Side-chain substitutions in an antibody Fv modelled against a Streptomyces toxin-antitoxin repressor

The binder covered a mostly helical surface, with an adjoining strand and loop, on the cytotoxic translational repressor of a toxin-antitoxin stability system from Streptomyces jumonjinensis. All structures were predicted, and all effects on binding were computed from them rather than measured.

Target sequence: MTWRVIIPTDFQQRIWDLPPGPRSALHDFVAERLRIDPHAATSPYGQDPGGPVQVRTAAVGPLITAWIVSAKSGDITLVELVHAG

Starting Fv sequence: VH: EVQLVQSGAEVKKPGSSVKVSCKASGYTFTDYDINWVRQAPGQGLEWMGEIVLKAELIFYAQKFQGRVTITADKSTSTAYMELSSLRSEDTAVYYCARNLTPRYEDNYFGYWGQGTTVTVSS VL: DIQMTQSPSSLSASVGDRVTITCRISENIDNYLAWYQQKPGKAPKLLIYAADNLEDGVPSRFSGSGSGTDFTLTISSLQPEDFATYYCQHYYKLPFTFGQGTKLEIK

Computed backbone of the complex, before any changes:
């Protein structure tokens, strides 16, 4: 299955505002882990994840991220991005 | 040898769209970013956006947000830039450019297409 | 957007001269700066990356220096083939922007 990572328009600006270090870490995470095996790269959000569409989280260096992972469509959508600091 | 070969010149009417292609060869297409840069006649260089192929992420300059669409076809090693709602000030040479290295922080462009002239006139 | 101002906008110099072009940046970009050469009708050619790293195949008479907000491209002994327009470019954050260019004319 080929996974597609989707960055909604409002998050594109927030990524643009990141310093180079955290921005590079996010790119590496997406390229080398998230789109390869999103379930291995992330943890379930809050409660027991079930079904083909899940909310999942990952810490990426100083970033806290959340994603909607849909095995139904093969899409992984960024839905939360927080730079600790 | 790395090569980026772009589609031919286009003459367009205001309000229409243009889609420029950029066919890559001589390297692993998905390992490097492709950037789009334009240059109006007698003017400097203007970055339009990039596609980060390794991550499959796309970013646009705010000025072009909503009018530009950057895509790629991995099976043909070809990147595309489509600019819609064309105006006369969009008359320019459009370049695709590849980052020198595969590193995400290395956003300097070591290889350039030959350029595609887009003329927007009534 | 990060503003980039090149000085001078144009200059004339003789073969053998030492030429210095500066790029002043509106905020600290560390060493995230590149220099390009563009000849009429051609795509830009990368000369320098990371402020002071010479790209392979670029003659050693070209050098870059600076960090933070002030950067310099130097041609130690100008040659006839160096007639071109020169651009600085930052890649510190998006959007990437270019200086307005410096046109170098050989006398």
């Amino acid at each position: 299955m080929t996974w597609r990572v989707i960055i909604p328009t409002d998050f594109q600006q927030r990524i643009w505002d990141l310093p180079p270090g955290p921005r590079s870490a996010l790119h590496d995470f997406v390229a080398e882990r998230l789109r390869i095996d999103p379930h291995a790269a992330t943890s379930p959000y809050g409660q027991d994840p079930g079904g083909p569409v899940q909310v999942r989280t990952a810490a990426v260096g100083p970033l806290i991220t959340a994603w909607i992972v849909s095995a139904k469509s093969g899409d992984i959508t960024l839905v939360e991005l927080v730079h600790a600091g | 040898e790395v090569q980026l070969v772009q589609s031919g010149a286009e003459v367009k009417k205001p309000g229409s769209s243009v889609k420029v292609s950029c066919k890559a060869s001589g390297y692993t297409f998905t390992d490097y970013d492709i950037n789009w840069v334009r240059q109006a006649p007698g003017q400097g260089l203007e970055w339009m956006g990039e596609i980060v192929l390794k991550a499959e992420l796309i970013f646009y300059a705010q000025k072009f947000q909503g009018r530009v669409t950057i895509t790629a076809d991995k099976s043909t090693s070809t990147a595309y830039m489509e600019l819609s709602s064309l105006r006369s000030e969009d008359t320019a040479v459009y370049y695709c450019a590849r980052n020198l290295t595969p590193r995400y922080e290395d956003n300097y462009f070591g290889y350039w297409g030959q350029g595609t002239t887009v003329t927007v006139s009534s | 957007d990060i503003q980039m101002t090149q000085s001078p906008s144009s200059l004339s110099a003789s073969v053998g001269d030492r030429v210095t072009i500066t790029c002043r940046i509106s905020e600290n970009i560390d060493n995230y700066l590149a220099w390009y050469q563009q000849k009429p009708g051609k795509a830009p050619k990368l000369l320098i990356y990371a402020a002071d790293n010479l790209e392979d195949g670029v003659p050693s008479r070209f050098s870059g220096s600076g960090s933070g907000t002030d950067f310099t491209l130097t041609i130690s002994s100008l040659q006839p083939e160096d007639f071109a327009t020169y651009y600085c470019q930052h890649y510190y954050k998006l959007p990437f922007t270019f200086g307005q260019g410096t046109k170098l004319e050989i006398k």

Binder residues carry the prefix H: (heavy chain) or L: (light chain) and are numbered sequentially along each chain; unprefixed residues belong to the target. Each variant was built on and compared with the best design so far, called the template.

H:Lys54Trp replaced a CDR-H2 lysine that lay against Ala31 and made a backbone hydrogen bond to Arg35. The variant was predicted to be a much weaker binder than the template. No reliable complex emerged, possibly because the rigid indole could not fit where a flexible chain had lain.

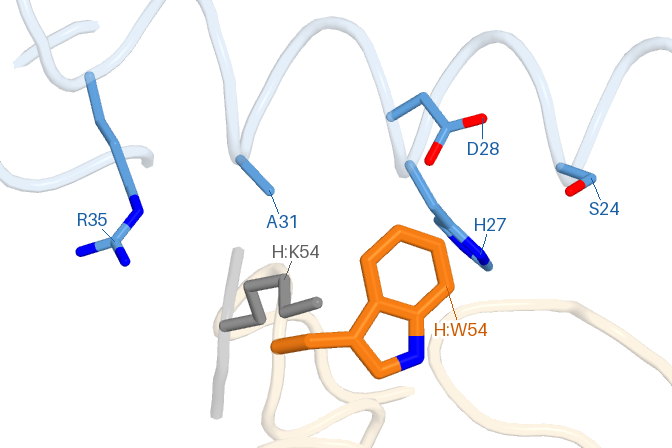
H:Lys54Trp near Ala31 and Arg35, with the old side chain in gray, the new one in orange and target residues in blue. Only one of the repeated predictions is pictured each time, with dashes for its possible hydrogen bonds; the text counts only contacts that most of the models share.

H:Lys54His+L:Leu94Phe changed the same lysine and a CDR-L3 leucine that rested on Trp16. Modelling suggested that the pair greatly hindered recognition of the target. The binding mode was again uncertain, and either new ring could have been responsible.

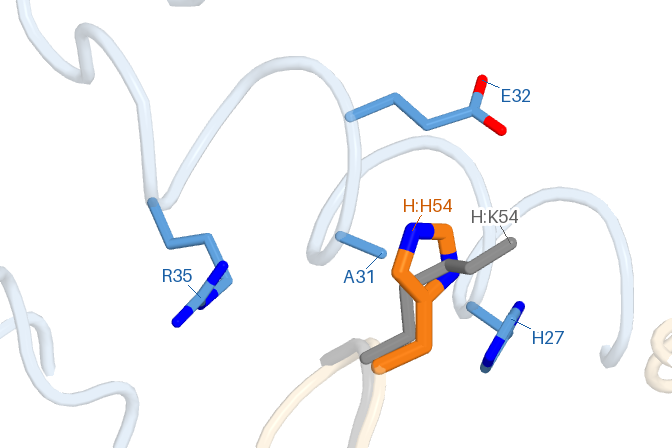
H:Lys54His with His27, Ala31, Glu32 and Arg35.

H:Glu50Tyr replaced a CDR-H2 glutamate that had no consistent contact with the target. The predicted grip tightened, and this variant became the template. The tyrosine only grazed Arg23 and His27, and H:Phe59 lost its packing on Trp16. However, L:Tyr91 gained a backbone hydrogen bond to Arg23, L:Tyr92 reached Pro19, and the backbones of L:Leu94 and Trp16 became hydrogen bonded. The benefit was probably indirect, with a neutral ring helping CDR-L3 settle against the target.

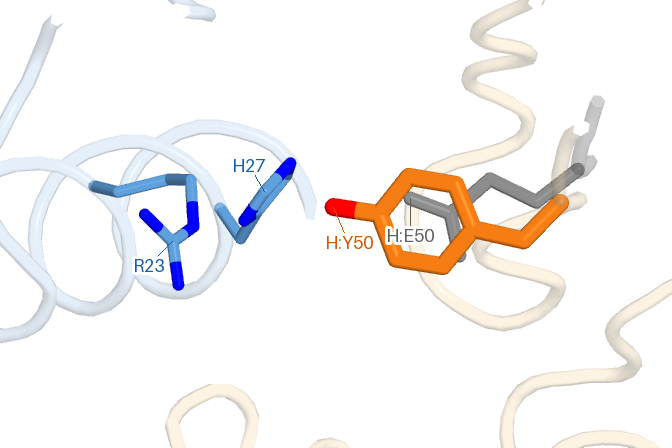
H:Glu50Tyr with Arg23 and His27.

H:Tyr104Ile altered a CDR-H3 tyrosine that lay across Ser24, His27 and Asp28. Predicted affinity was lower than that of the template. Isoleucine kept His27 and Asp28 but lost Ser24, and H:Val52 came away from His27, although H:Phe59 regained Trp16. A short, branched side chain apparently covered this polar helical face less well than the flat ring.

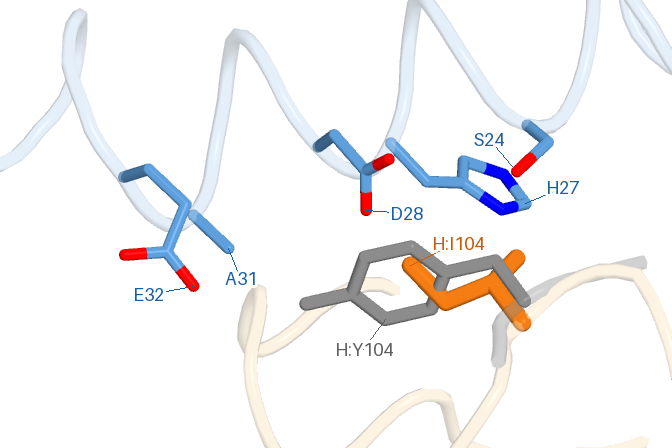
H:Tyr104Ile with Ser24, His27 and Asp28.

H:Tyr50Glu+H:Asn107Ser restored the original glutamate and shortened a CDR-H3 asparagine; both outgoing residues touched Arg23 lightly, and the tyrosine also brushed His27. The variant was a weaker binder in the model. Neither new residue held a steady contact, H:Tyr104 shifted from Asp28 toward Arg23, and H:Lys54 lost its hydrogen bond to Arg35. This agreed with the earlier preference for H:Tyr50, though the serine may have contributed.

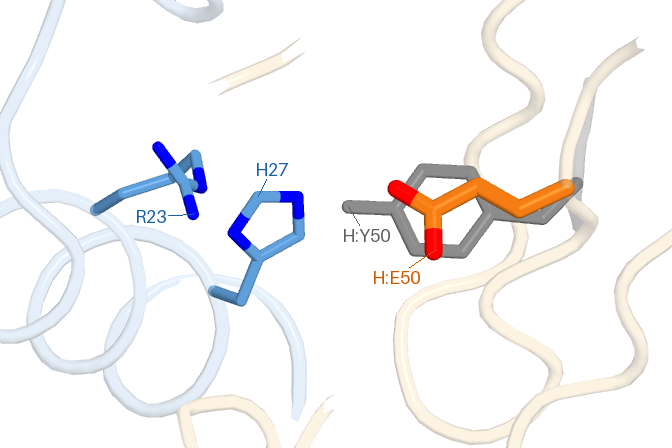
H:Tyr50Glu with Arg23 and His27.

L:Tyr92Trp+L:Leu94Pro changed two CDR-L3 residues. The tyrosine contacted Pro19 and Pro20 and made a backbone hydrogen bond to Arg23, while the leucine contacted Trp16 and Arg23 and shared a backbone hydrogen bond with Trp16. The model suggested enhanced recognition, and both substitutions were carried forward. Tryptophan kept Pro20 and the Arg23 bond but not Pro19. Proline, which has no backbone NH, lost the bond to Trp16 but kept both packing partners. H:Trp47, H:Phe59 and L:Lys93 also closed around Trp16, which may have outweighed lost contacts from H:Val52 to His27 and from H:Lys54 to Ala31 and Glu32. Neither substitution was tested alone.

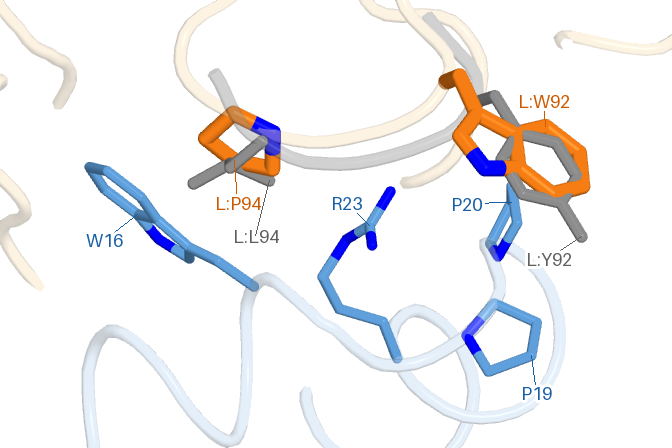
L:Tyr92Trp+L:Leu94Pro with Trp16, Pro19, Pro20 and Arg23.

H:Phe59His replaced a CDR-H2 ring that sat against Gln12 and Trp16. The modelled grip loosened sharply. Histidine made only glancing contact with Trp16, H:Trp47 lost that residue, and H:Leu57 withdrew from Ile7 and Val30. The smaller, more polar ring probably filled the site too poorly to support its neighbours.

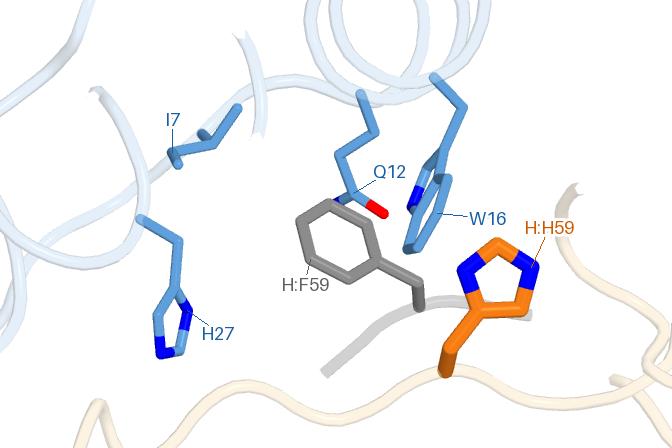
H:Phe59His with Ile7, Gln12, Trp16 and His27.

H:Leu57Ile altered the CDR-H2 leucine that reached a hydrophobic patch formed by Val5, Ile7 and Val30. Computed affinity was far lower than that of the template. Isoleucine lost the patch and merely skimmed His27, while H:Trp47 and L:Pro95 left Trp16. Because the two residues are isomers, shape was the likely cause, with branching nearer the backbone limiting the fit.

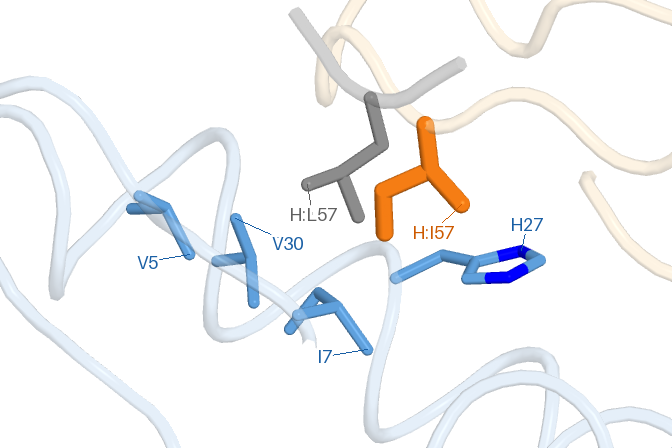
H:Leu57Ile with Val5, Ile7, His27 and Val30.

H:Tyr104Trp enlarged the ring that covered Ser24, His27 and Asp28. The variant was predicted to be a far weaker binder, and it could not be placed on the target with confidence. Taken with the isoleucine result, this suggested a site suited to the dimensions of tyrosine, or perhaps to its hydroxyl.

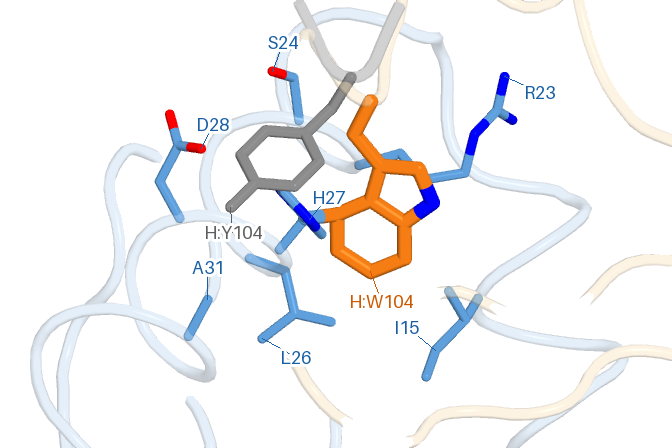
H:Tyr104Trp with Arg23, Ser24, His27 and Asp28.

H:Phe59Trp enlarged the ring lying against Gln12 and Trp16. According to the model, recognition was severely hindered. Tryptophan kept both partners and added Gln13, but the binder shifted on the target. H:Ala55 lost Val30 and Ala31, and H:Trp47 lost Trp16. New contacts, including a salt bridge from H:Glu105 to Arg23, did not compensate. The indole seemed too large for the original arrangement.

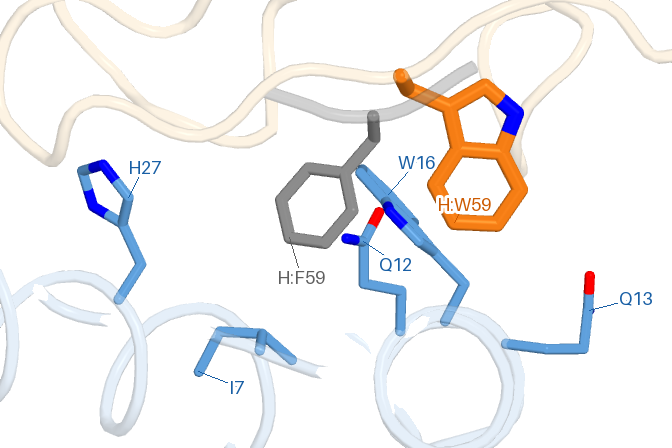
H:Phe59Trp with Gln12, Gln13, Trp16 and His27.

H:Lys54Val replaced the lysine, which in this template only brushed Ala31, Glu32 and Arg35. The predicted grip loosened greatly. Valine packed against Ala31, but H:Ala55 lost that contact, H:Leu57 lost Val30 and H:Trp47 lost Trp16. As with the aromatic replacements, losing a flexible, positively charged chain near Glu32 may have unsettled CDR-H2.

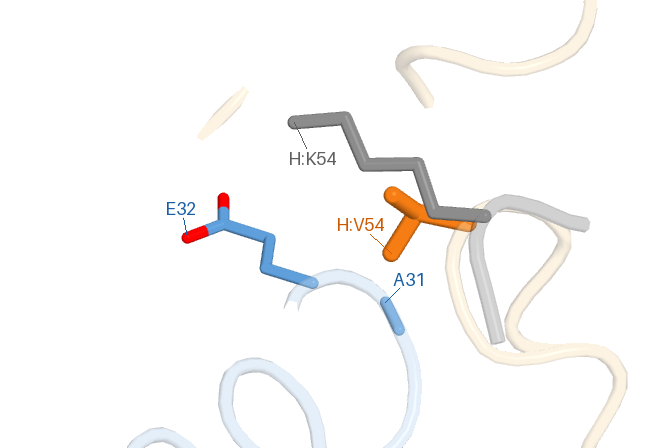
H:Lys54Val with Ala31 and Glu32.

H:Tyr50Ser+L:Pro95Val changed the tyrosine that grazed His27 and a CDR-L3 proline that rested on Trp16. Expected affinity fell far below that of the template, and no dependable binding mode was found. Removing the tyrosine's bulk or the proline's backbone constraint could each have disturbed the fit.

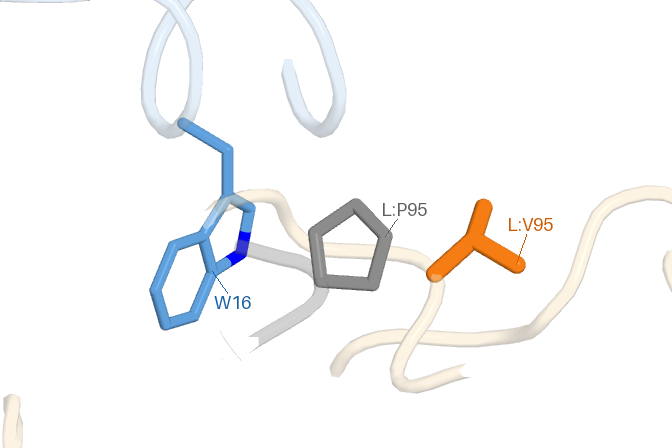
L:Pro95Val with Trp16.

H:Glu105Leu+L:Pro94Trp replaced a CDR-H3 glutamate that contacted Pro20 and Ser24 and the proline that contacted Trp16 and Arg23. The variant was computed to be a much weaker binder. Its position on the target was unresolved, so no contacts explained the result, although a large indole could plausibly have crowded Trp16.

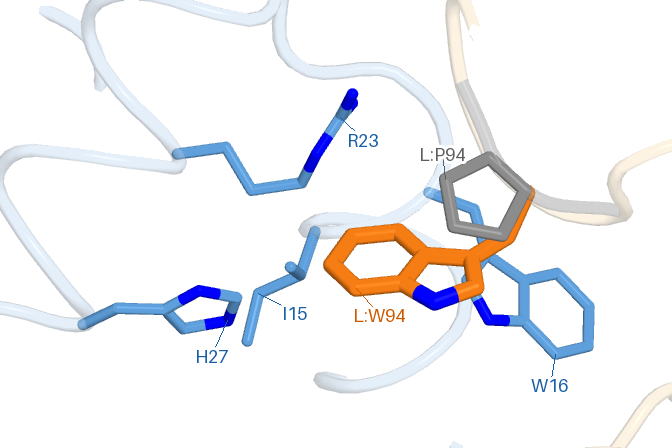
L:Pro94Trp with Ile15, Trp16, Arg23 and His27.

H:Glu56Ser+H:Glu105Asp shortened two glutamates, the first in CDR-H2 and salt-bridged to Arg35, the second lying against Pro20 and Ser24. Modelling indicated strongly hindered recognition. Serine made no steady contact, and aspartate kept the charge but scarcely reached its partners. H:Lys54 gained Ala31 and a salt bridge to Glu32, which did not make up the loss. Reach may have mattered at both positions, but their effects were not separated.

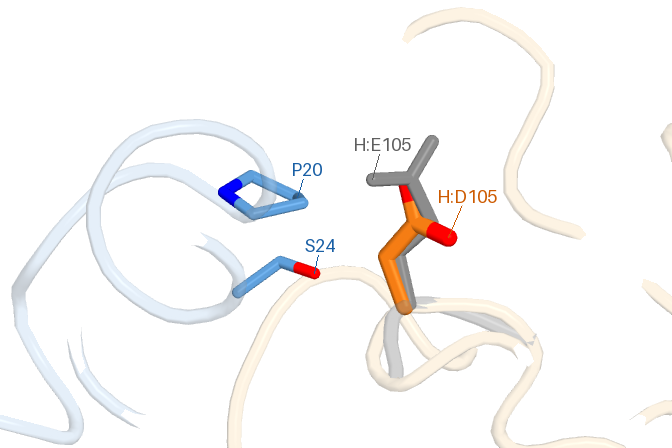
H:Glu105Asp with Pro20 and Ser24.

H:Tyr104Gly+L:Tyr91Lys removed the ring over Ser24, His27 and Asp28 and replaced a CDR-L3 tyrosine that lightly touched Arg23. The modelled grip loosened markedly. Glycine retained only a faint contact with Ser24, and the lysine stayed at the edge of Arg23. Both the uncovered helix and the positive charge near an arginine were plausible causes.

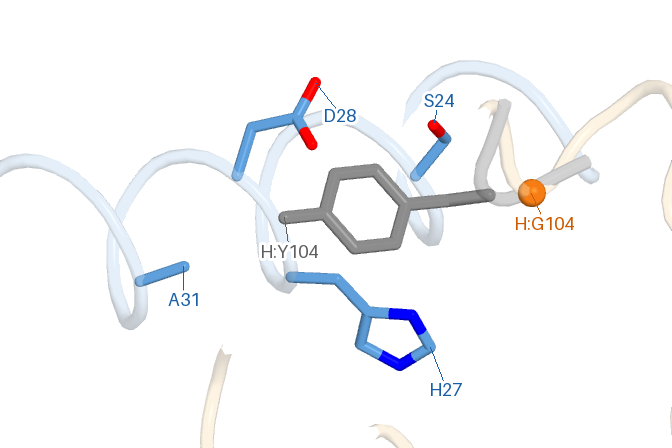
H:Tyr104Gly with Ser24, His27 and Asp28.

H:Ala55Val+L:Pro95Ser changed a CDR-H2 alanine that fitted against Val30 and Ala31, together with the proline on Trp16. Predicted affinity was much lower than that of the template, and no trustworthy complex was obtained. Valine may have been too bulky so near the helix, or serine may have loosened CDR-L3.

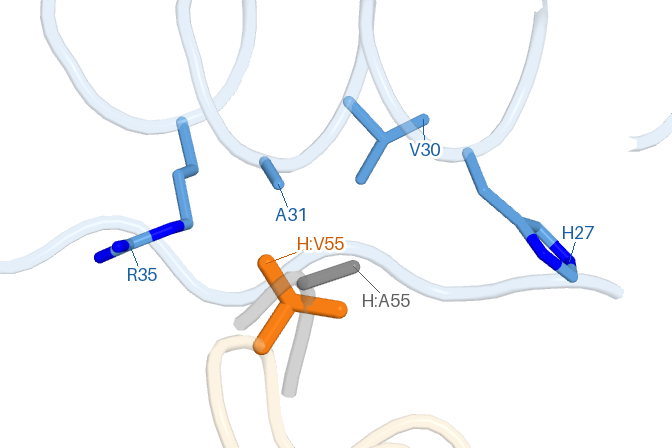
H:Ala55Val with His27, Val30, Ala31 and Arg35.

H:Phe59Tyr+H:Pro102Asp added a hydroxyl to the ring against Gln12 and Trp16 and replaced a CDR-H3 proline that had no consistent target contact. The variant was predicted to be a far stronger binder and became the template. Tyrosine kept both partners, added packing against His27 and formed a hydrogen bond to it. Unlike histidine or tryptophan, it preserved the six-membered ring's shape while offering a polar tip, a plausible reason for the gain. The aspartate made no steady contact, but an indirect effect could not be excluded because the two were tested only together.

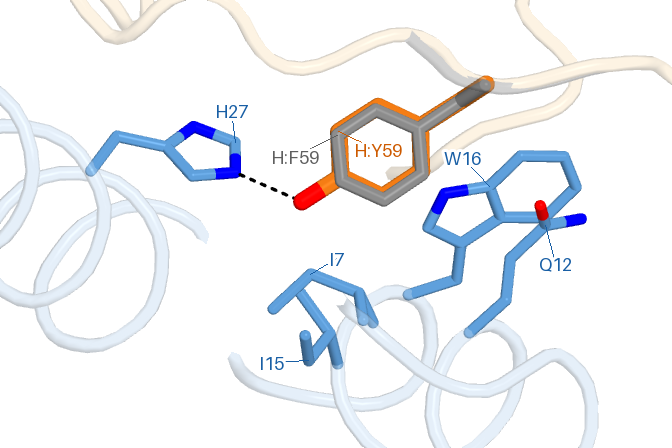
H:Phe59Tyr with Gln12, Trp16 and His27.

H:Tyr50Leu+H:Tyr59Thr replaced the tyrosine that brushed His27 and the one that spanned Gln12, Trp16 and His27. The model suggested that recognition was greatly hindered. Both new residues packed against Trp16, but position 59 lost Gln12 and His27, including the hydrogen bond. H:Trp47 also lost Trp16, H:Ala55 lost Ala31 and H:Leu57 lost Val5. Threonine was probably too short to bridge the site, although the leucine may have shared responsibility.

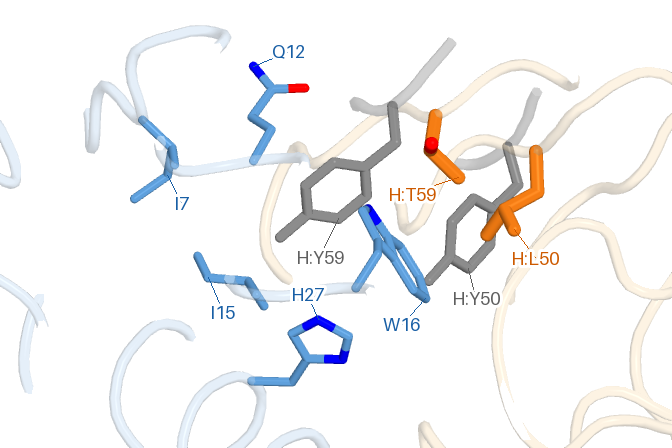
H:Tyr50Leu+H:Tyr59Thr with Gln12, Trp16 and His27.

The best design overall carried H:Glu50Tyr+H:Phe59Tyr+H:Pro102Asp+L:Tyr92Trp+L:Leu94Pro. It was predicted to bind far better than the starting Fv, with a confidently modelled interface.

Final Fv sequence: VH: EVQLVQSGAEVKKPGSSVKVSCKASGYTFTDYDINWVRQAPGQGLEWMGYIVLKAELIYYAQKFQGRVTITADKSTSTAYMELSSLRSEDTAVYYCARNLTDRYEDNYFGYWGQGTTVTVSS VL: DIQMTQSPSSLSASVGDRVTITCRISENIDNYLAWYQQKPGKAPKLLIYAADNLEDGVPSRFSGSGSGTDFTLTISSLQPEDFATYYCQHYWKPPFTFGQGTKLEIK

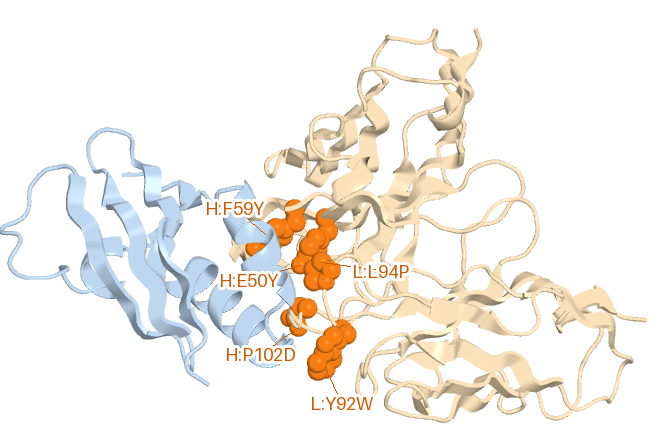
The whole final complex, with the target in pale blue, the binder in pale orange and side chains that differ from the start as orange spheres.

The predictions favored a binder that enclosed Trp16 with rings, here H:Trp47, H:Tyr59, L:Pro94 and L:Pro95, alongside L:Lys93, which also formed a salt bridge with Asp17. Tyrosine at H:59 linked this cluster to Gln12 and His27, and L:Trp92 and L:Tyr32 covered Pro20. They also favored leucine at H:57 for the Val5, Ile7 and Val30 patch, tyrosine at H:104 over Ser24, His27 and Asp28, tyrosine rather than glutamate at H:50, and a flexible lysine at H:54. Evidence from paired substitutions, which was less direct, supported a small residue at H:55, glutamate at H:56 to meet Arg35, and glutamate at H:105.

The changes to avoid, according to the predictions, were tryptophan at H:54, H:59 or H:104, smaller side chains at H:59 or H:104, and branching next to the backbone at H:54 or H:57. Both variants that removed L:Pro95 also fared badly, though each carried a second substitution. Overall, the models favored side chains closely matched in shape to each site over added bulk or hydrophobicity alone.